# Mutating a minibinder against a LytTR family transcriptional regulator

This site on a LytTR family transcriptional regulator from Eubacteriales posed a problem of mixed chemistry. Its strands and loops set aliphatic and aromatic side chains beside acids, amides and exposed backbone, so a binder had to cover greasy surface without stranding polar groups away from water. All structures and binding effects here were computed rather than measured, and may be mistaken.

Target sequence: MKCEIIIDPKCEEKVVIYAKASSALTEEIKRIAEENTGELFGYMGGEIVKLDLANISCIAVMDNRVHALCGKDWYLLKERLYVLEEKLPENFVRINQSCLANIRHMKKFDASISGTLKITFKNGYVDYVSRRQLKLIKQRIGI

Starting binder, 68 residues: NREELREALLTIYNQGVFAAETGRPDAEIGRYVRRFVRYLRRYFPRDPRAQRRYARQFRRDLRRARAR

The predicted pose of the binder on its target:
Amino acid sequence: MKCEIIIDPKCEEKVVIYAKASSALTEEIKRIAEENTGELFGYMGGEIVKLDLANISCIAVMDNRVHALCGKDWYLLKERLYVLEEKLPENFVRINQSCLANIRHMKKFDASISGTLKITFKNGYVDYVSRRQLKLIKQRIGI
Amino acid sequence: NREELREALLTIYNQGVFAAETGRPDAEIGRYVRRFVRYLRRYFPRDPRAQRRYARQFRRDLRRARAR
């Protein structure tokens, strides 16, 4: 499969796949293109910031409010966690009662003492998979 | 339920450690400690010695994380 990137500041951003038939490869490319199309606005220090979903490591409850972790910064969100679970692309998966994790930002997985799974994100943040979510998360990450 | 309380304790712990490692203000770190203690009282309602022990360990871990 050949790939070209054409830069045009005035274009409508899109991905077009020319193929003789649908395949696992064309479906994967389509899925990646679509998983980053949503808009999410975060609040920090009185500022409103448009958040790129690709840069979000996780969405978690902090002090009873929902926040998005981008790099080392937490941005306040106005949506409830369960609403975001329904709205966001499928790469955001619930790992426990307080957290939706972006599977693209998971770096390391370790068995925990409690018999569940410890996740270390690429930015060093750590969280745990609840017992309720363990089977589904293992399926999603292939372990 | 008890599993939910345990998950909350772990989440608060990890968020607090990350905040300390990334240089968040002492006031924010203090809020994690207060929340952790609140959940410890619910998790160990009849064991104040365990509550104090785990709270003390958490404060120690936060100080170590900040020093890095």

Each round mutated the working design, the best binder up to that point.

Round 1. With Tyr39Arg, recognition of the target was predicted to continue about unaltered. Neither side chain made steady target contact from this position in helix 2. A salt bridge appeared between binder Arg24 and target Asp73 without evident benefit, and Tyr39 stayed.

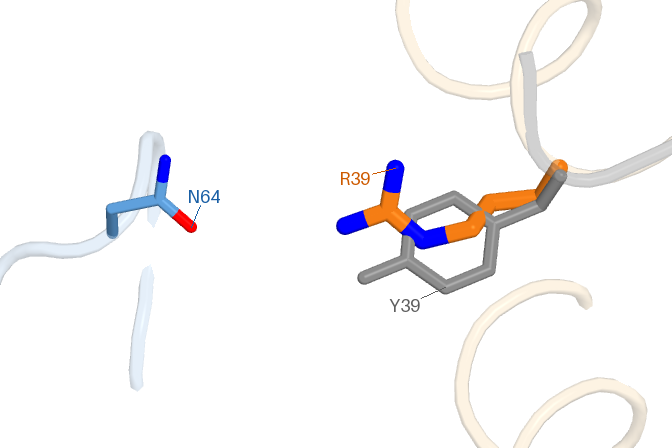
Tyr39Arg near target Asn64, with the old side chain gray, the new one orange and target residues blue. The close-ups each come from a single predicted structure, whose polar contacts are dashed; a bond that most other predictions lack is treated as absent in the text.

Round 2. When the binder took on Thr22Val, its predicted engagement was enhanced. Both residues rested against target Lys72 from helix 1, and replacing a hydroxyl with a methyl may have suited the lysine's hydrocarbon stem. The Arg24 salt bridge appeared again, while binder Glu4 lost a hydrogen bond to the backbone of target Gln97. Val22 was carried forward.

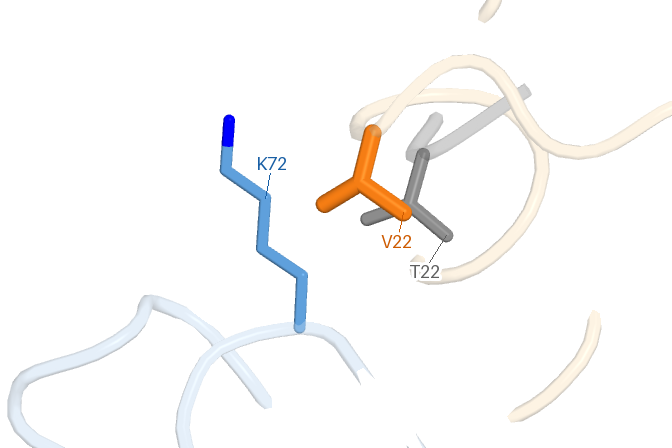
Thr22Val beside target Lys72.

Round 3. Applied to the working design, Glu4Ala was computed to be binding-neutral. Near the start of helix 1, glutamate had leaned on target Gln97, which alanine only grazed. That contact seemed to be worth little, and Glu4 stayed.

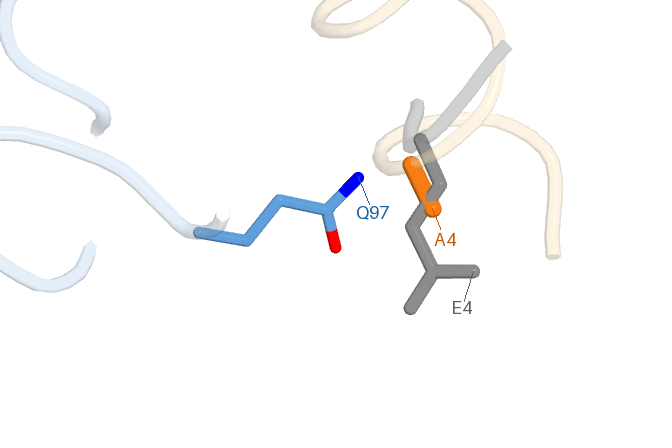
Glu4Ala beside target Gln97.

Round 4. Once Glu7His was made, predicted recognition improved. From helix 1, glutamate had only brushed target Asn96, Gln97 and Ser130, whereas histidine settled against Asn96 and Gln97 and hydrogen-bonded to Ser98. A ring that can donate or accept hydrogen bonds plausibly suited this polar patch. Binder Arg6 also ceased to sit near the like charge of target Arg131, which may have helped, and Glu4 loosened its contact with Gln97. His7 was adopted.

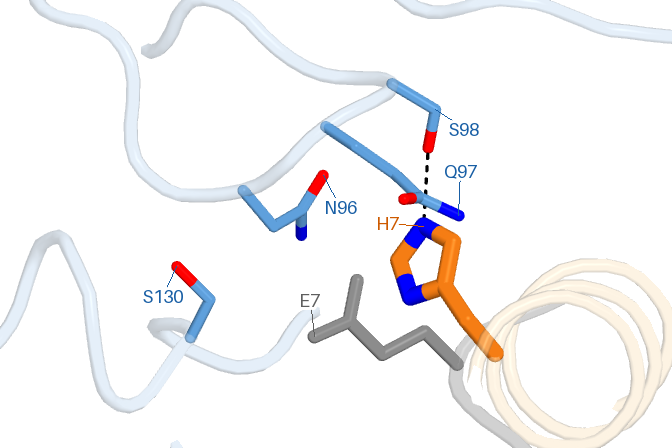
Glu7His with target Asn96, Gln97, Ser98 and Ser130.

Round 5. If the binder carried Glu4Lys, its engagement was expected to be preserved. Either charge merely skimmed target Gln97, and a contact gained between binder Leu10 and target Tyr128 brought no clear advantage. The mutation was not kept.

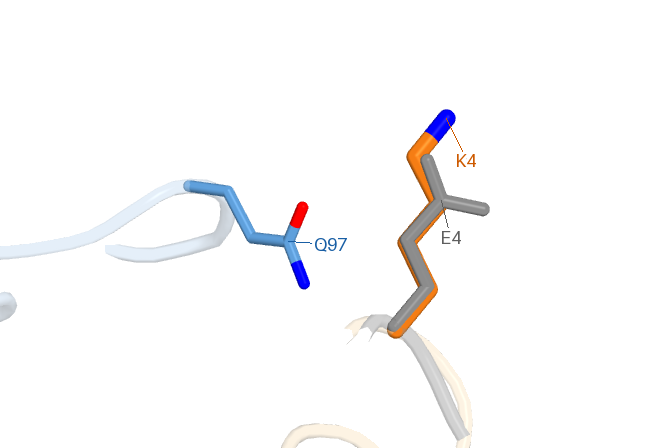
Glu4Lys beside target Gln97.

Round 6. In the working design, His7Ser was predicted to disfavor binding. Histidine had reached target Asn96, Gln97 and Ser98, but serine held no steady contact. It was probably too short to bring its hydroxyl to a partner, and His7 remained.

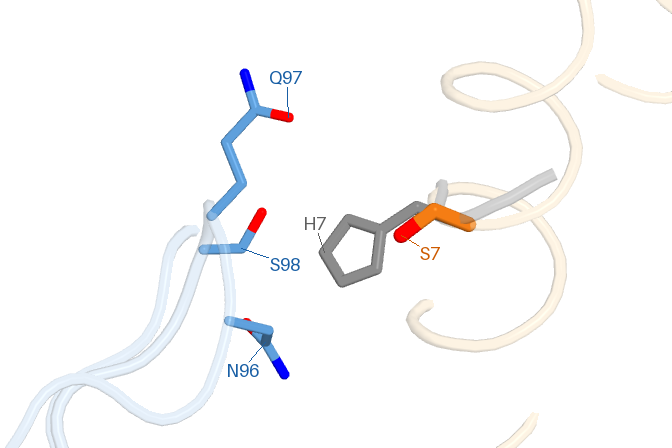
His7Ser with target Asn96, Gln97 and Ser98.

Round 7. With Gln15Phe, modelled recognition improved. From the middle of helix 1, glutamine had hydrogen-bonded to the backbone of target Val61 and touched Met62 and Tyr125. Phenylalanine gave up that bond and nestled against Ala60, Met62, His67 and Trp74, so burying this largely nonpolar strand surface apparently outweighed the loss. Binder Thr11 and Ile12 also met Met62, while Asn14 traded target Val126 for Tyr125. Phe15 joined the working design.

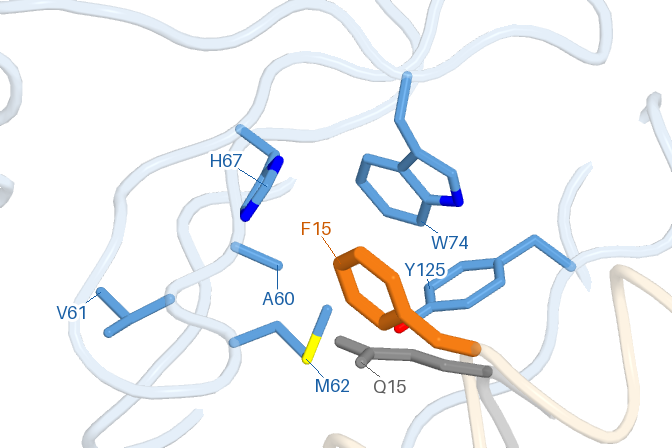
Gln15Phe among target Ala60, Val61, Met62, His67, Trp74 and Tyr125.

Round 8. When the binder took on Phe15Asn, its predicted engagement was severely impaired. Where the ring had met target Ala60, Met62, His67 and Trp74, there was now no reliable model of the complex to inspect. A short, polar amide presumably could not cover that surface, and Phe15 stayed.

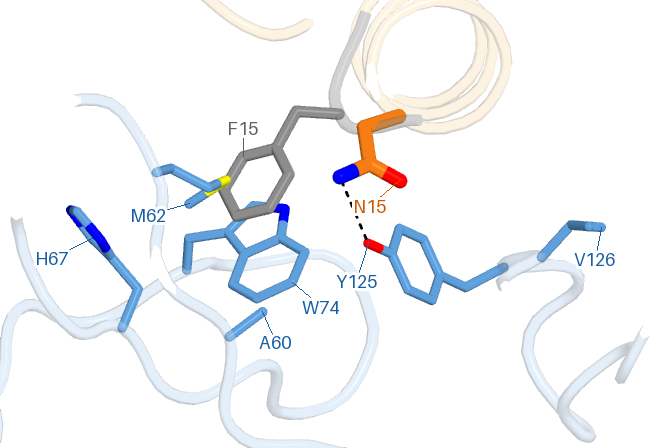
Phe15Asn with target Ala60, Met62, His67, Trp74, Tyr125 and Val126.

Round 9. Applied to the working design, Tyr32Arg strongly disfavored binding in the prediction. Tyrosine had lain against target Met62 from helix 2, while arginine only grazed Met62 and Trp74. A positive charge beside this nonpolar patch may have been costly. New contacts from binder Phe18 and Ala19 to Trp74 did not compensate, and Tyr32 remained.

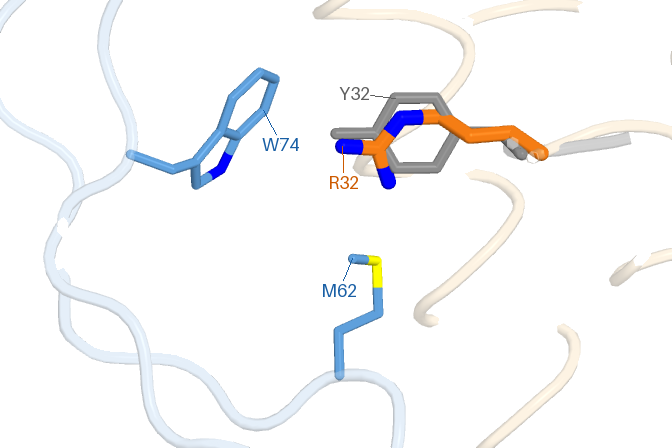
Tyr32Arg near target Met62 and Trp74.

Round 10. With His7Thr, recognition was predicted to continue much as before. In the current working design, histidine lay against target Gln97 and hydrogen-bonded to it. Threonine kept the bond without the close fit, suggesting that the ring was dispensable. With nothing gained, His7 stayed.

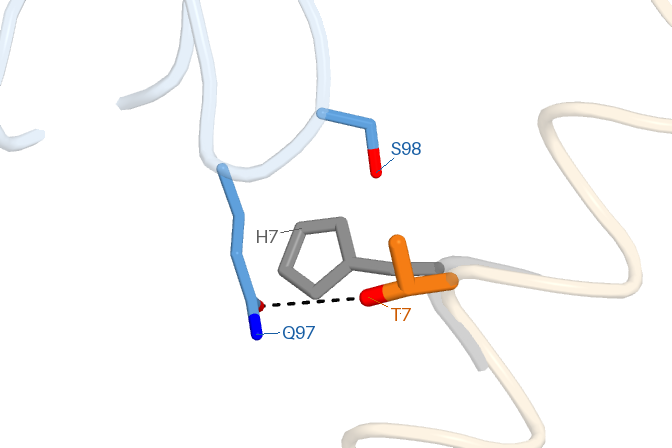
His7Thr with target Gln97 and Ser98.

Round 11. If the binder carried Phe18Trp, its engagement was expected to be impaired. From helix 1, phenylalanine had fitted against target Leu69, Lys72, Asn123, Gly124 and Tyr125. Tryptophan kept these neighbors, added Trp74 and hydrogen-bonded to the backbone of Lys72. The contacts did not explain the decline, although the larger ring might have strained the fit. Phe18 was retained.

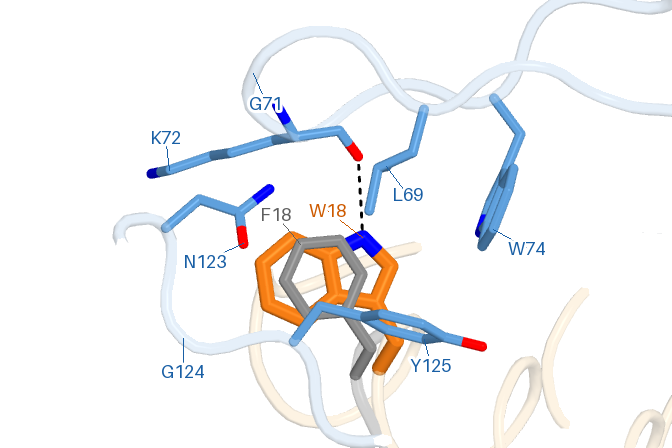
Phe18Trp among target Leu69, Gly71, Lys72, Trp74, Asn123, Gly124 and Tyr125.

Round 12. In the working design, Arg24His was computed to be roughly binding-neutral. This residue, in the loop after helix 1, exchanged its salt bridge with target Asp73 for a hydrogen bond to the backbone of Lys72. One polar link apparently stood in for the other, and Arg24 stayed.

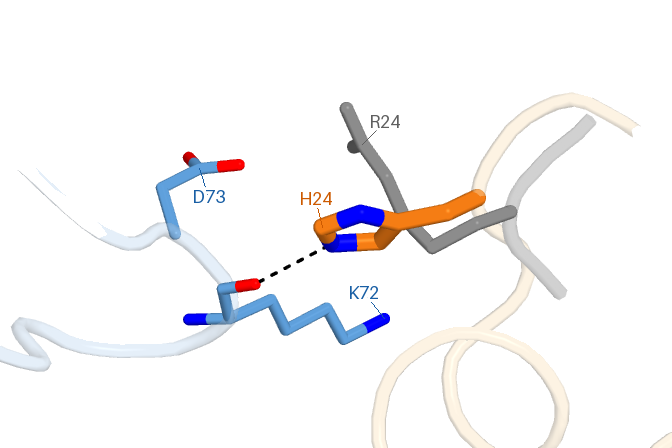
Arg24His with target Lys72 and Asp73.

Round 13. Once Arg24Val was made, predicted recognition deteriorated sharply. Valine lost the salt bridge to target Asp73 and found no steady replacement. Taken with the histidine result, this suggested that the position needed a polar link to the target, though a branched side chain might also have disturbed the binder's loop. Arg24 was retained.

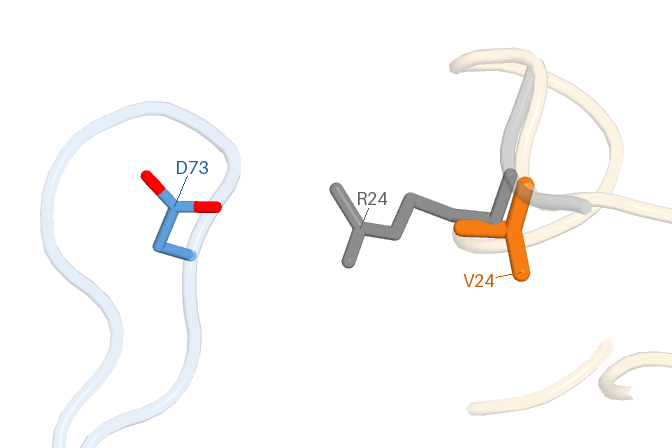
Arg24Val near target Asp73.

Round 14. When the binder took on His7Arg, its modelled engagement was preserved. Histidine's hydrogen bond and contact with target Gln97 gave way to arginine lying against Ser98. The patch thus seemed to accept different ways of touching it, and His7 remained.

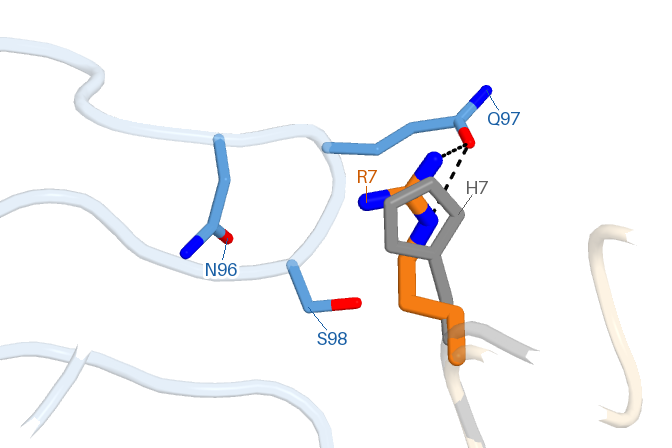
His7Arg with target Asn96, Gln97 and Ser98.

Round 15. Applied to the working design, Tyr32Gln was predicted to leave binding about the same. Glutamine kept only a trace of tyrosine's contact with target Met62. Since that loss was tolerated, the penalty in round 9 more likely came from arginine's charge or length than from the missing ring. Tyr32 stayed.

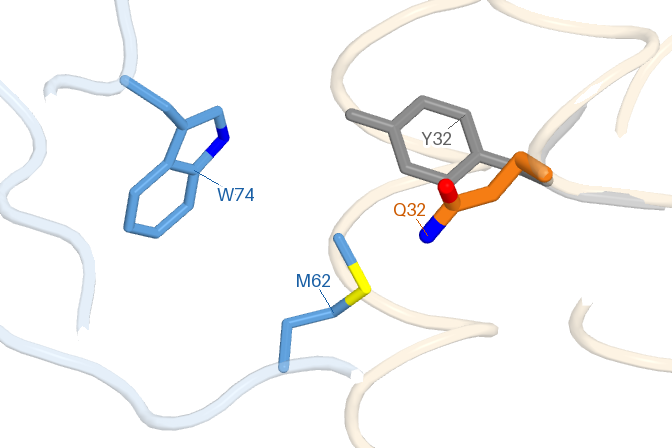
Tyr32Gln near target Met62 and Trp74.

Round 16. With Phe15Tyr, computed recognition deteriorated severely. No trustworthy bound arrangement emerged, so tyrosine's contacts were unknown. It differed only by a hydroxyl, which suggested that the space among target Ala60, Met62, His67 and Trp74 lacked room or a partner for that group. Phe15 was retained.

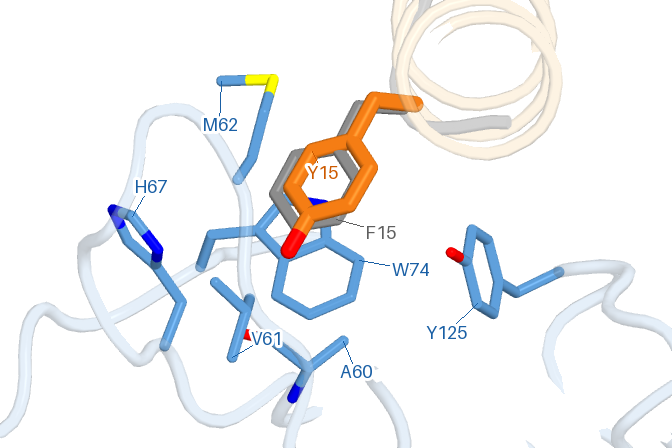
Phe15Tyr with target Ala60, Val61, Met62, His67, Trp74 and Tyr125.

Round 17. If the binder carried Glu4Leu, its engagement was expected to hold steady. Leucine, like glutamate, scarcely reached target Gln97. Acidic, basic, small and greasy residues had all fared alike here, as befitted the rim of an interface, and Glu4 remained.

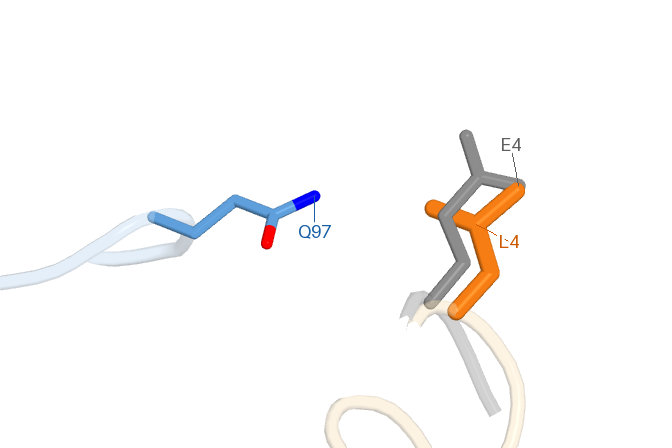
Glu4Leu beside target Gln97.

Round 18. In the working design, Phe15Ile was predicted to disfavor binding. Isoleucine kept target Met62 and Trp74 and touched Tyr125, but missed Ala60 and His67, while binder Thr11 lost Met62. The decline was milder than with asparagine or tyrosine, implying that nonpolar character helped but a flat ring's reach also mattered. Phe15 stayed.

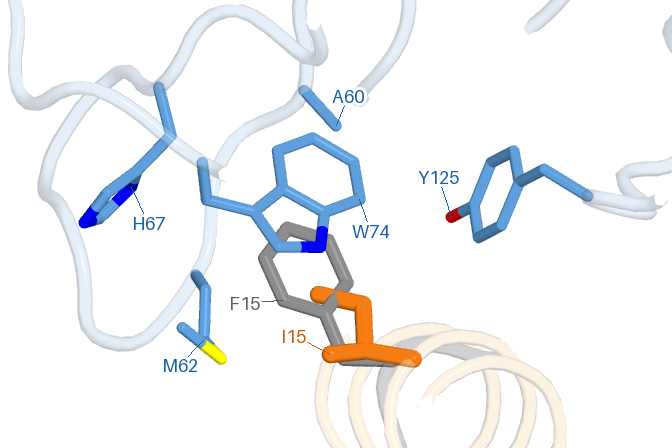
Phe15Ile with target Ala60, Met62, His67, Trp74 and Tyr125.

The best design overall came from round 7 and carried Glu7His + Gln15Phe + Thr22Val. It was predicted to bind far better than the starting binder, with a confidently modelled interface.

Final sequence: NREELRHALLTIYNFGVFAAEVGRPDAEIGRYVRRFVRYLRRYFPRDPRAQRRYARQFRRDLRRARAR

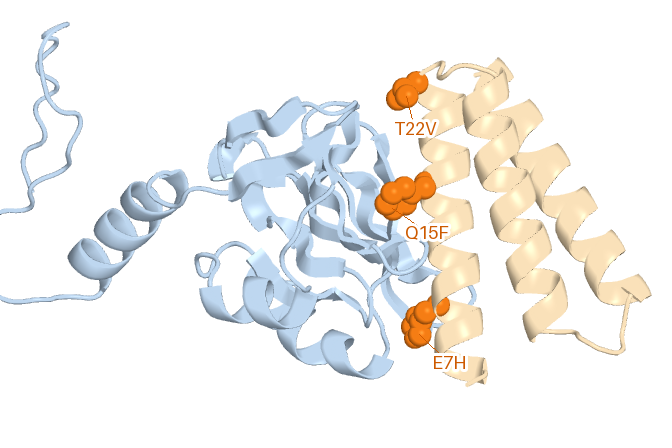
The final complex, with the target pale blue, the binder pale orange and the side chains that differ from the start as orange spheres.

The predictions favored an interface centered on two phenylalanines in helix 1. Binder Phe15 covered target Ala60, Met62, His67 and Trp74, with Thr11 and Ile12 helping to enclose Met62, while Phe18 occupied the neighboring surface around Leu69, Lys72 and Tyr125. Beside them, valine was preferred to threonine at binder position 22, against target Lys72.

Around this center, the predictions favored polar side chains able to reach a partner. Arginine or histidine served at binder position 24, facing the target's Lys72 and Asp73, and histidine, threonine or arginine served at position 7, facing Gln97 and Ser98. In the final model, binder Asn14 also hydrogen-bonded to target Asp127, while Arg35 and Arg38 formed salt bridges with target Asp63 and Tyr39 hydrogen-bonded to it, although the value of these links was not tested. Binder position 4 accepted every residue tried.

The choices to avoid, by these predictions, were polar groups or a branched aliphatic side chain at binder position 15, tryptophan at 18, valine at 24, arginine at 32, and serine or glutamate at 7.